# Fitting a nanobody to ADP-ribose pyrophosphatase

How does a binder grip a surface crowded with both kinds of charge? This site on Streptococcus ADP-ribose pyrophosphatase mixes glutamates with lysines and arginines, so a side chain attracted by one neighbour may be repelled by the next. Every structure and binding effect here is computed, not measured.

Target: MIFHNGAVCVLAVTDEQKLILVKQYRKAIEAVSYEIPAGKLEVGENTDPVAAALRELEEETAYTGKLELLYDFYSAIGFCNEKLKLYRASDLTKVENPRPQDEDETLEVLEVSLEEAKELIQSGHICDAKTIMAVQYWELQKK

Starting nanobody: QVQLVESGGGLVQPGRSLRLSCAASGYITVPKRMAWYRQAPGKQRELVASIRRGGRANYADSVKGRFTISRDNGKNTVYLQMNSLKPEDTAVYYCNVDDDDYWGQGTQVTVSS

A model of the two together, with the target as the first chain:
């Protein structure tokens, strides 16, 4: 059984109606996956998961905002006990802090329209449950 | 092809130091989180330290003040400087990338008088 402290992830849509994604190599599928910003909760962070989610958003994308919890769910309930907390970010702004030193880290962030996100799901570049869930939630909110 | 190669372990006396390294080759992106775990015989693998892409580190209470994690993003390499080693630090040490359930062979650290 795989034991986890849980994880946080963020649905972040800019004023220009662009979803913020990050590229992440995943050994399990031997491919780069396009995913909403996310991170494992470290020891002690489970008492303030909102602060942890803001830190992940800022570190991975240079955005900050106001977070609202949407879902608290098991990512693979038949396999492990990892719980994810999916937040929606509003009032998104860019943080002016220095970026990480490497240009590769800058190129790892994408901003995509809803239509582009749906195309990425069909092509398999978006292939992870939390990210598909976030795209579907976003689409439903635009009705 | 992704590969994790841990090195730097050995047999040392209490109070001595070791420096571990782990090269994560074949990654296309810079890992968001790199970490060191350890596993003693008959025990579960436990987190020792983790470090984010920007350098923010977290430590298990048992190693705070004695161990320092660092990383070189240009080489996708993570390090663990282990000072003031104790017999209870004896374990196989493994590095980990982005919480993937993928592990190398590890490197043995034995602290014994």
């Amino acid at each position: 059984m795989i034991f986890h402290n849980g994880a946080v992830c963020v649905l972040a849509v800019t004023d220009e109606q662009k979803l913020i994604l990050v590229k992440q190599y995943r050994k399990a599928i031997e491919a780069v996956s396009y995913e909403i910003p996310a991170g494992k909760l470290e020891v002690g962070e489970n008492t303030d998961p909102v602060a942890a989610a803001l830190r992940e958003l800022e570190e991975e994308t240079a955005y900050t905002g106001k977070l609202e919890l949407l879902y608290d769910f098991y990512s693979a309930i038949g396999f492990c006990n990892e719980k994810l907390k999916l937040y929606r970010a509003s009032d998104l702004t860019k943080v002016e802090n220095p970026r990480p030193q490497d240009e590769d880290e800058t190129l790892e962030v994408l901003e995509v329209s809803l239509e582009e996100a749906k195309e990425l799901i069909q092509s398999g570049h978006i292939c992870d449950a939390k990210t598909i869930m976030a795209v579907q939630y976003w689409e439903l909110q635009k009705k | 092809q992704v590969q994790l190669v841990e090195s730097g372990g050995g047999l040392v006396q209490p109070g001595r130091s070791l420096r571990l390294s782990c090269a994560a080759s074949g990654y296309i992106t810079v890992p968001k989180r790199m970490a060191w775990y350890r596993q003693a015989p008959g025990k579960q693998r436990e987190l020792v330290a983790s470090i984010r892409r920007g350098g923010r580190a977290n430590y298990a209470d048992s190693v705070k003040g004695r161990f320092t994690i660092s990383r070189d993003n240009g080489k996708n390499t993570v390090y663990l400087q282990m000072n003031s080693l104790k017999p209870e630090d004896t374990a196989v040490y493994y590095c980990n990338v982005d919480d993937d359930d993928y592990w190398g062979q590890g490197t043995q650290v034995t602290v014994s008088s």

Numbering is sequential along each chain, without an antibody scheme. Each candidate mutates the best nanobody so far, the parent sequence.

## Contacts around target Y25, K27 and E42

Problem: CDR2's N58 packs on target E42. In CDR3, D98 grazes target Q24–R26 and Y102 lies against target K27. Do N58->R, D98->S and Y102->Q together predict better, worse or equivalent binding?

Solution: Far worse. The complex cannot be modelled reliably, and no mutation can be singled out.

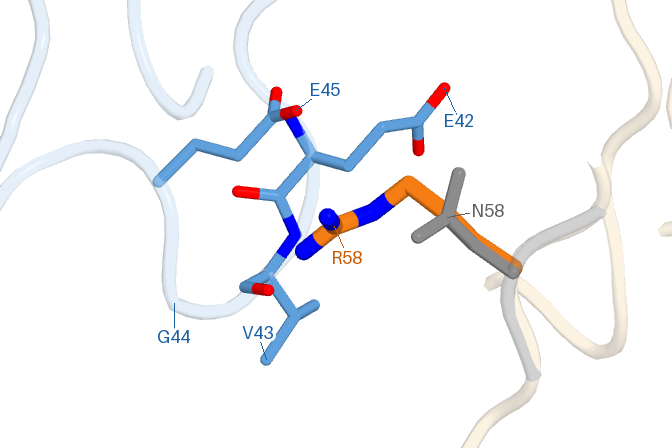
N58->R overlaid on the parent's pose near target E42 and E45, with the old side chain gray, the new orange and target residues blue. Each close-up shows one of several predicted models, with close polar atoms joined by dashes; only those that persist from model to model count as bonds in the text.

Problem: CDR1's I28 packs on target Y25 and V32, while R33 and D99 form salt bridges with target E42 and K40 respectively. True or false: I28->Y, R33->N and D99->R favor predicted binding.

Solution: False; they strongly disfavor it. The pose is uncertain, but removing two salt bridges plausibly contributes.

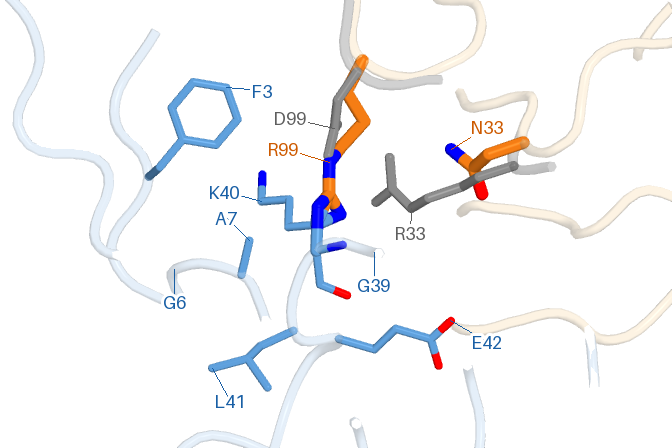
D99->R and R33->N near target K40 and E42.

Problem: CDR2's S50 hydrogen-bonds to target E42, and CDR3's D100 touches target K27. Would dropping the candidate with S50->T and D100->P mean missing a better binder?

Solution: No; predicted binding declines sharply, with no dependable pose. Threonine's branch might crowd the hydrogen bond, or proline distort the loop.

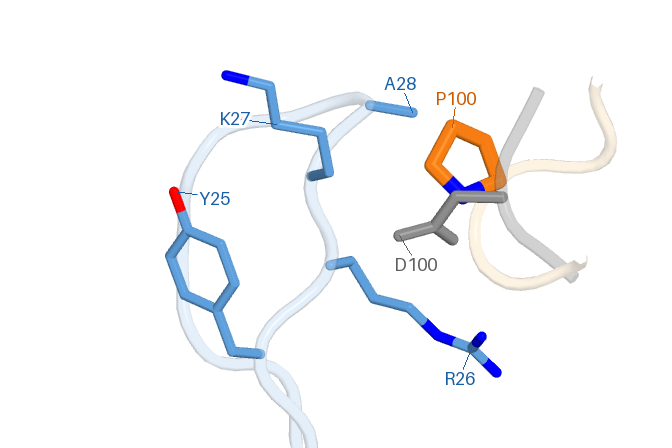
D100->P beside target Y25–A28.

Problem: CDR1's Y27 packs on target Y25. Characterise Y27->L combined with S50->Y, which replaces the serine bonded to target E42.

Solution: Predicted binding is impaired, and placement is doubtful. Losing an aromatic contact or enlarging the serine could be responsible.

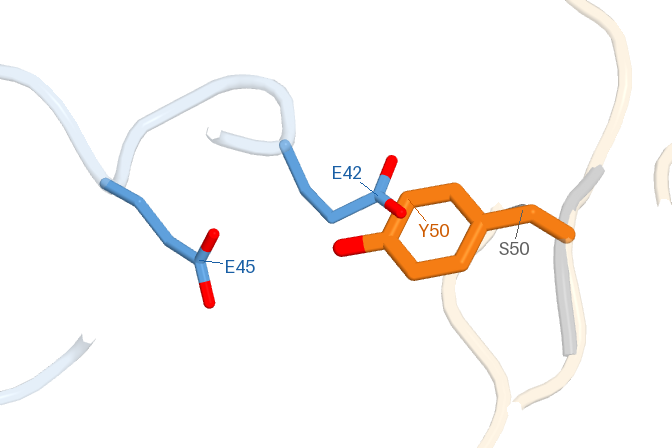
S50->Y overlaid on the parent's pose near target E42 and E45.

Problem: CDR1's T29 packs on target K23 and E108 and hydrogen-bonds to target Y25's backbone. Evaluate T29->I with S50->I and D100->V, which alter the contacts with target E42 and K27.

Solution: A far worse predicted binder, without a settled pose. All three new side chains are hydrocarbons, probably ill suited to these polar partners.

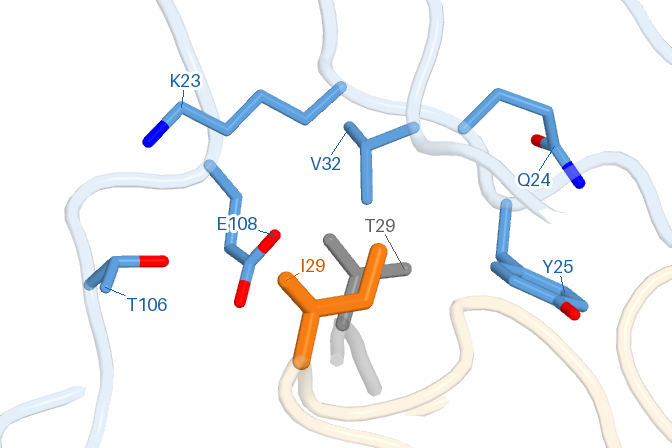
T29->I near target K23, Y25 and E108.

## Salt bridges and neighbouring contacts

Problem: CDR2's R56 bridges to target E59 but also presses against the like-charged target R55. True or false: R56->E favors predicted binding.

Solution: False; it is heavily disfavored. No trustworthy pose emerges, but repulsion from target E59 and nearby E45 likely outweighs any attraction to R55.

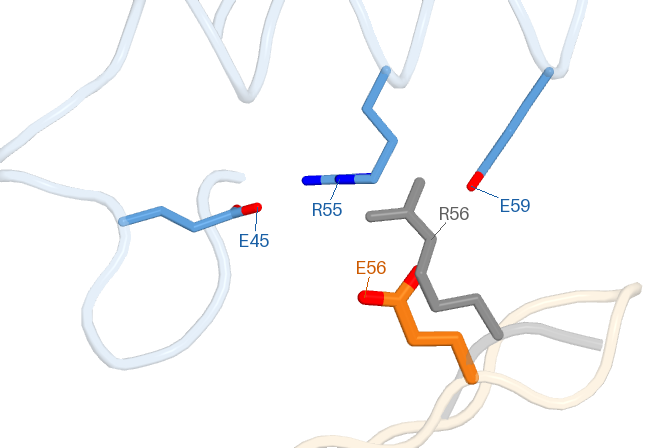
R56->E among target E45, R55 and E59.

Problem: CDR1's K32 bridges to target E60 and hydrogen-bonds to target Q24 and the A38 backbone. I28 touches target Y25 and V32. Would discarding I28->M with K32->H forfeit a better binder?

Solution: No; modelled binding falls steeply and the pose is unresolved. Histidine, shorter and mostly neutral, probably cannot replace lysine's network, though methionine may contribute.

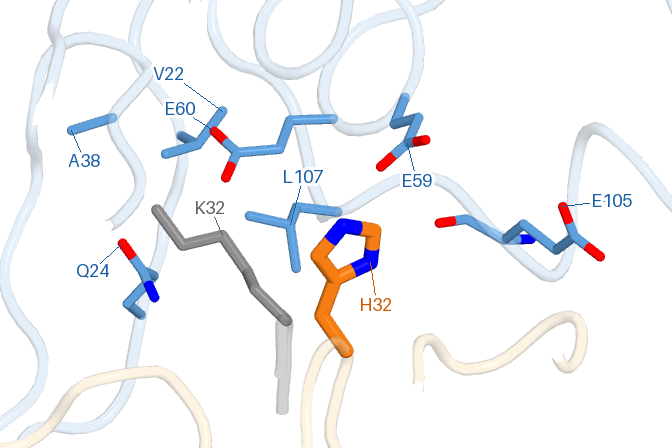
K32->H near target Q24, A38 and E60.

Problem: CDR3's D99 packs and pairs with target K40. Characterise D99->A.

Solution: Impaired binding is predicted. The geometry is uncertain, but this lone mutation suggests that the carboxylate matters, consistent with the candidate carrying arginine here.

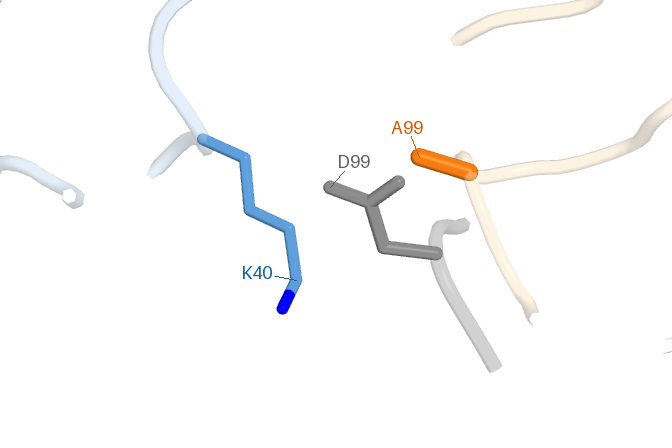
D99->A beside target K40.

Problem: R56 pairs with target E59, and Y102 rests on target K27. Are R56->Y and Y102->M together better, worse or equivalent?

Solution: Far worse in the prediction, with no convincing placement. Losing the positive charge is again a suspect, although Y102's ring disappears too.

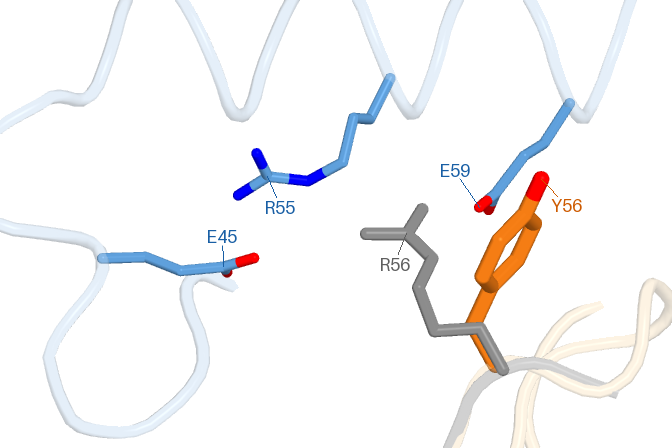
R56->Y overlaid on the parent's pose near target E45, R55 and E59.

Problem: T29 bonds to target Y25's backbone, while D100 and Y102 touch target K27. True or false: T29->I, D100->R and Y102->D favor predicted binding.

Solution: False, by a wide margin. Without a reliable pose, the lost hydroxyl and an arginine beside the target's lysine remain only possible causes.

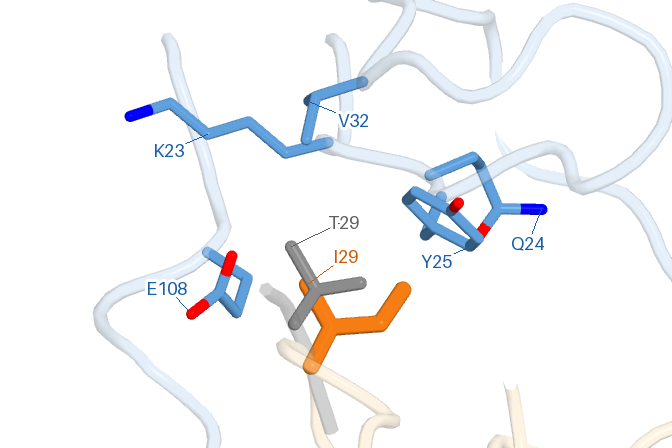
T29->I beside target K23, Q24 and Y25.

Problem: Y27 packs on target Y25, and D98 only brushes target Q24–R26. Would skipping Y27->E with D98->T overlook a better binder?

Solution: No; expected binding drops greatly and the arrangement is unclear. Glutamate may substitute poorly for ring packing, but threonine could also be responsible.

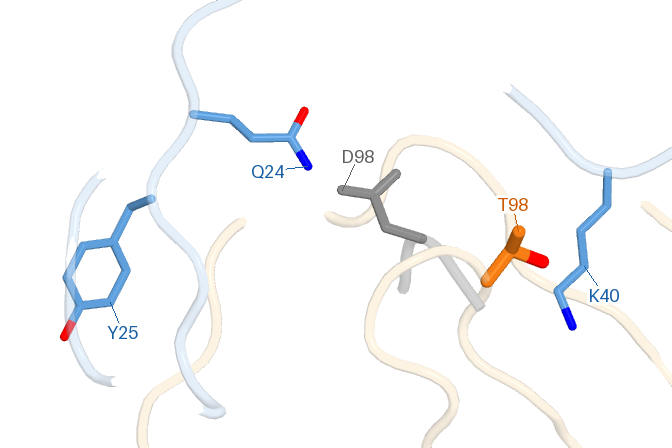
D98->T near target Q24, Y25 and K40.

## Target loops and the Y25 strand

Problem: CDR2's R53 packs on target E105 and bridges to target E108; D100 touches target K27. Characterise R53->L with D100->E.

Solution: Predicted binding improves, and this becomes the parent sequence. L53 packs on target T106 and L107. E100 packs on target R26 and K27 and hydrogen-bonds to the K27 and A28 backbone, while T29 gains contact with target Q24. Nonpolar packing and glutamate's longer reach may both help; their shares are unknown.

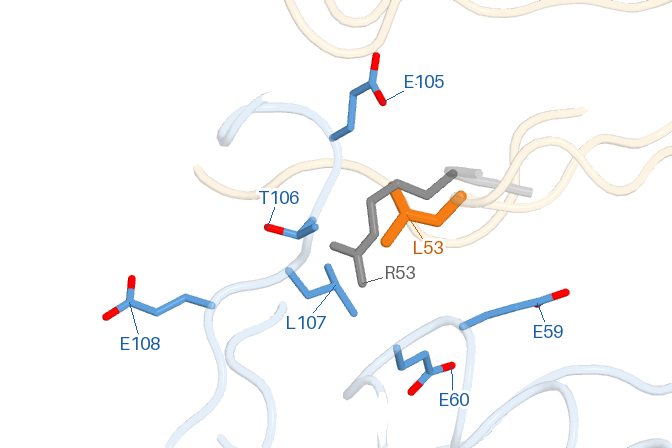
R53->L near target E105–E108.

Problem: Y102 lies against target K27. Is Y102->F better, worse or equivalent?

Solution: About equivalent in the prediction, so the parent sequence stays. F102 keeps the contact, suggesting that the hydroxyl adds little.

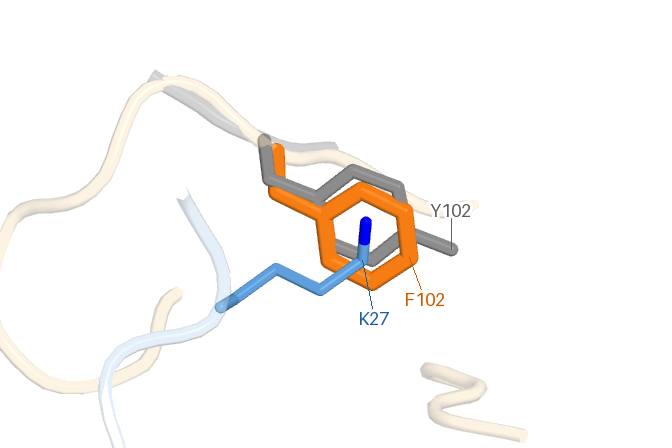
Y102->F against target K27.

Problem: I28 packs on target Y25 and V32. True or false: I28->A favors predicted binding.

Solution: True, and the mutation is carried forward. A28 touches only target Y25, so the contacts do not explain the gain. Less bulk may let CDR1 settle, which would fit the losing candidates with tyrosine or methionine here.

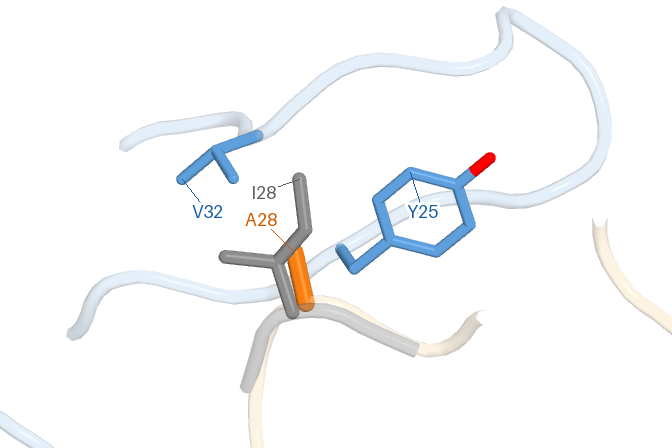
I28->A near target Y25 and V32.

Problem: S50 hydrogen-bonds to target E42. Would dropping S50->D mean missing a better binder?

Solution: No; predicted binding declines. D50 makes no steady contact, and binder R33 and R56 lose their bridges to target E42 and E45 respectively. Binder R52 trades its bond with target K40's backbone for bridges to target E59 and E60, nearing target R55. Repulsion between D50 and target E42 probably unsettles the network.

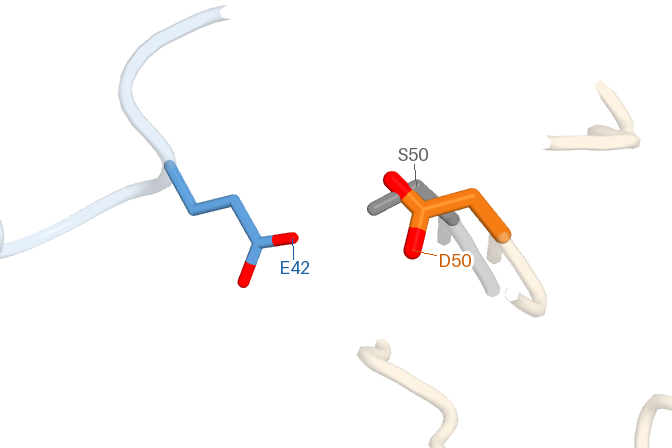
S50->D beside target E42.

Problem: CDR1's V30 packs on target T106 and L107. In CDR2, G54 has no steady partner and N58 touches target E42. Characterise V30->R, G54->V and N58->H together.

Solution: Predicted binding improves, and all three are kept. R30 hydrogen-bonds to the backbone of target E103 and T106 and packs on D104. V54 packs on target E59, R99 and P100, and H58 on target E42 and V43. Binder N73 gains a bond to target D104's backbone, though binder R56 now nears the like-charged target R99. Broader contact plausibly helps, but no mutation is isolated.

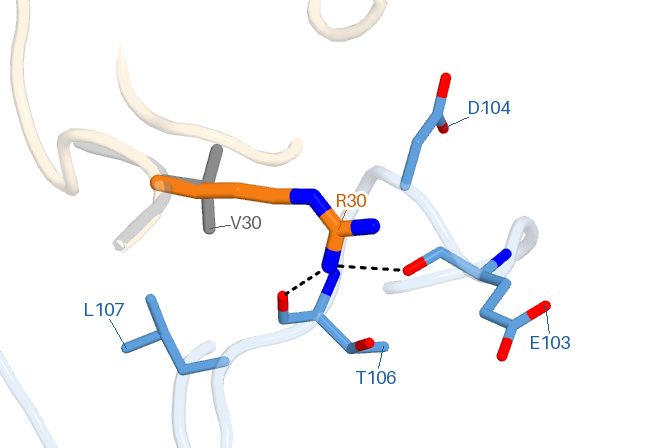
V30->R near target E103, D104, T106 and L107.

## What this target wants

That last candidate is the best overall, with a confidently modelled interface and far better predicted binding than the start. It carries I28->A, V30->R, R53->L, G54->V, N58->H and D100->E.

Final nanobody: QVQLVESGGGLVQPGRSLRLSCAASGYATRPKRMAWYRQAPGKQRELVASIRLVGRAHYADSVKGRFTISRDNGKNTVYLQMNSLKPEDTAVYYCNVDDEDYWGQGTQVTVSS

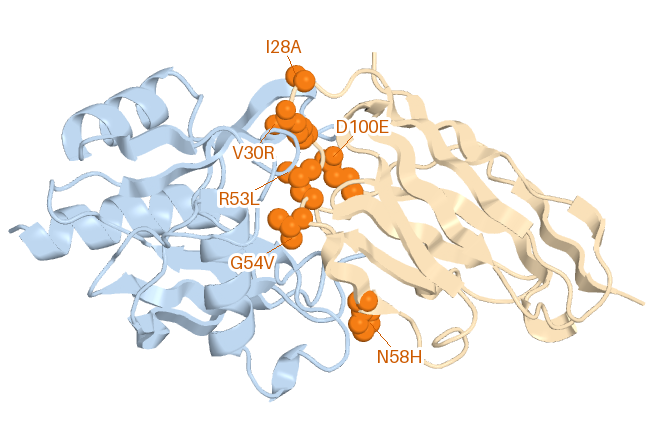
The final complex, with the target pale blue, the binder pale orange and mutated side chains as orange spheres.

The predictions favor positive binder residues K32, R33, R52 and R56 facing the target's glutamates, and acidic D99 facing target K40. Single mutations support this for R56 and D99. They also favor a small, neutral serine at binder position 50 and alanine at 28, while either tested ring serves at 102.

Evidence from combined mutations supports keeping the binder's aromatic Y27 and hydrogen-bonding T29, and adding nonpolar L53 and V54, backbone-bonding R30 and E100, and H58 for packing. The predictions argue against neutralising or reversing binder charges at 56 and 99, placing an acid at 50 beside target E42 and, less certainly, adding bulk at 28 or 50.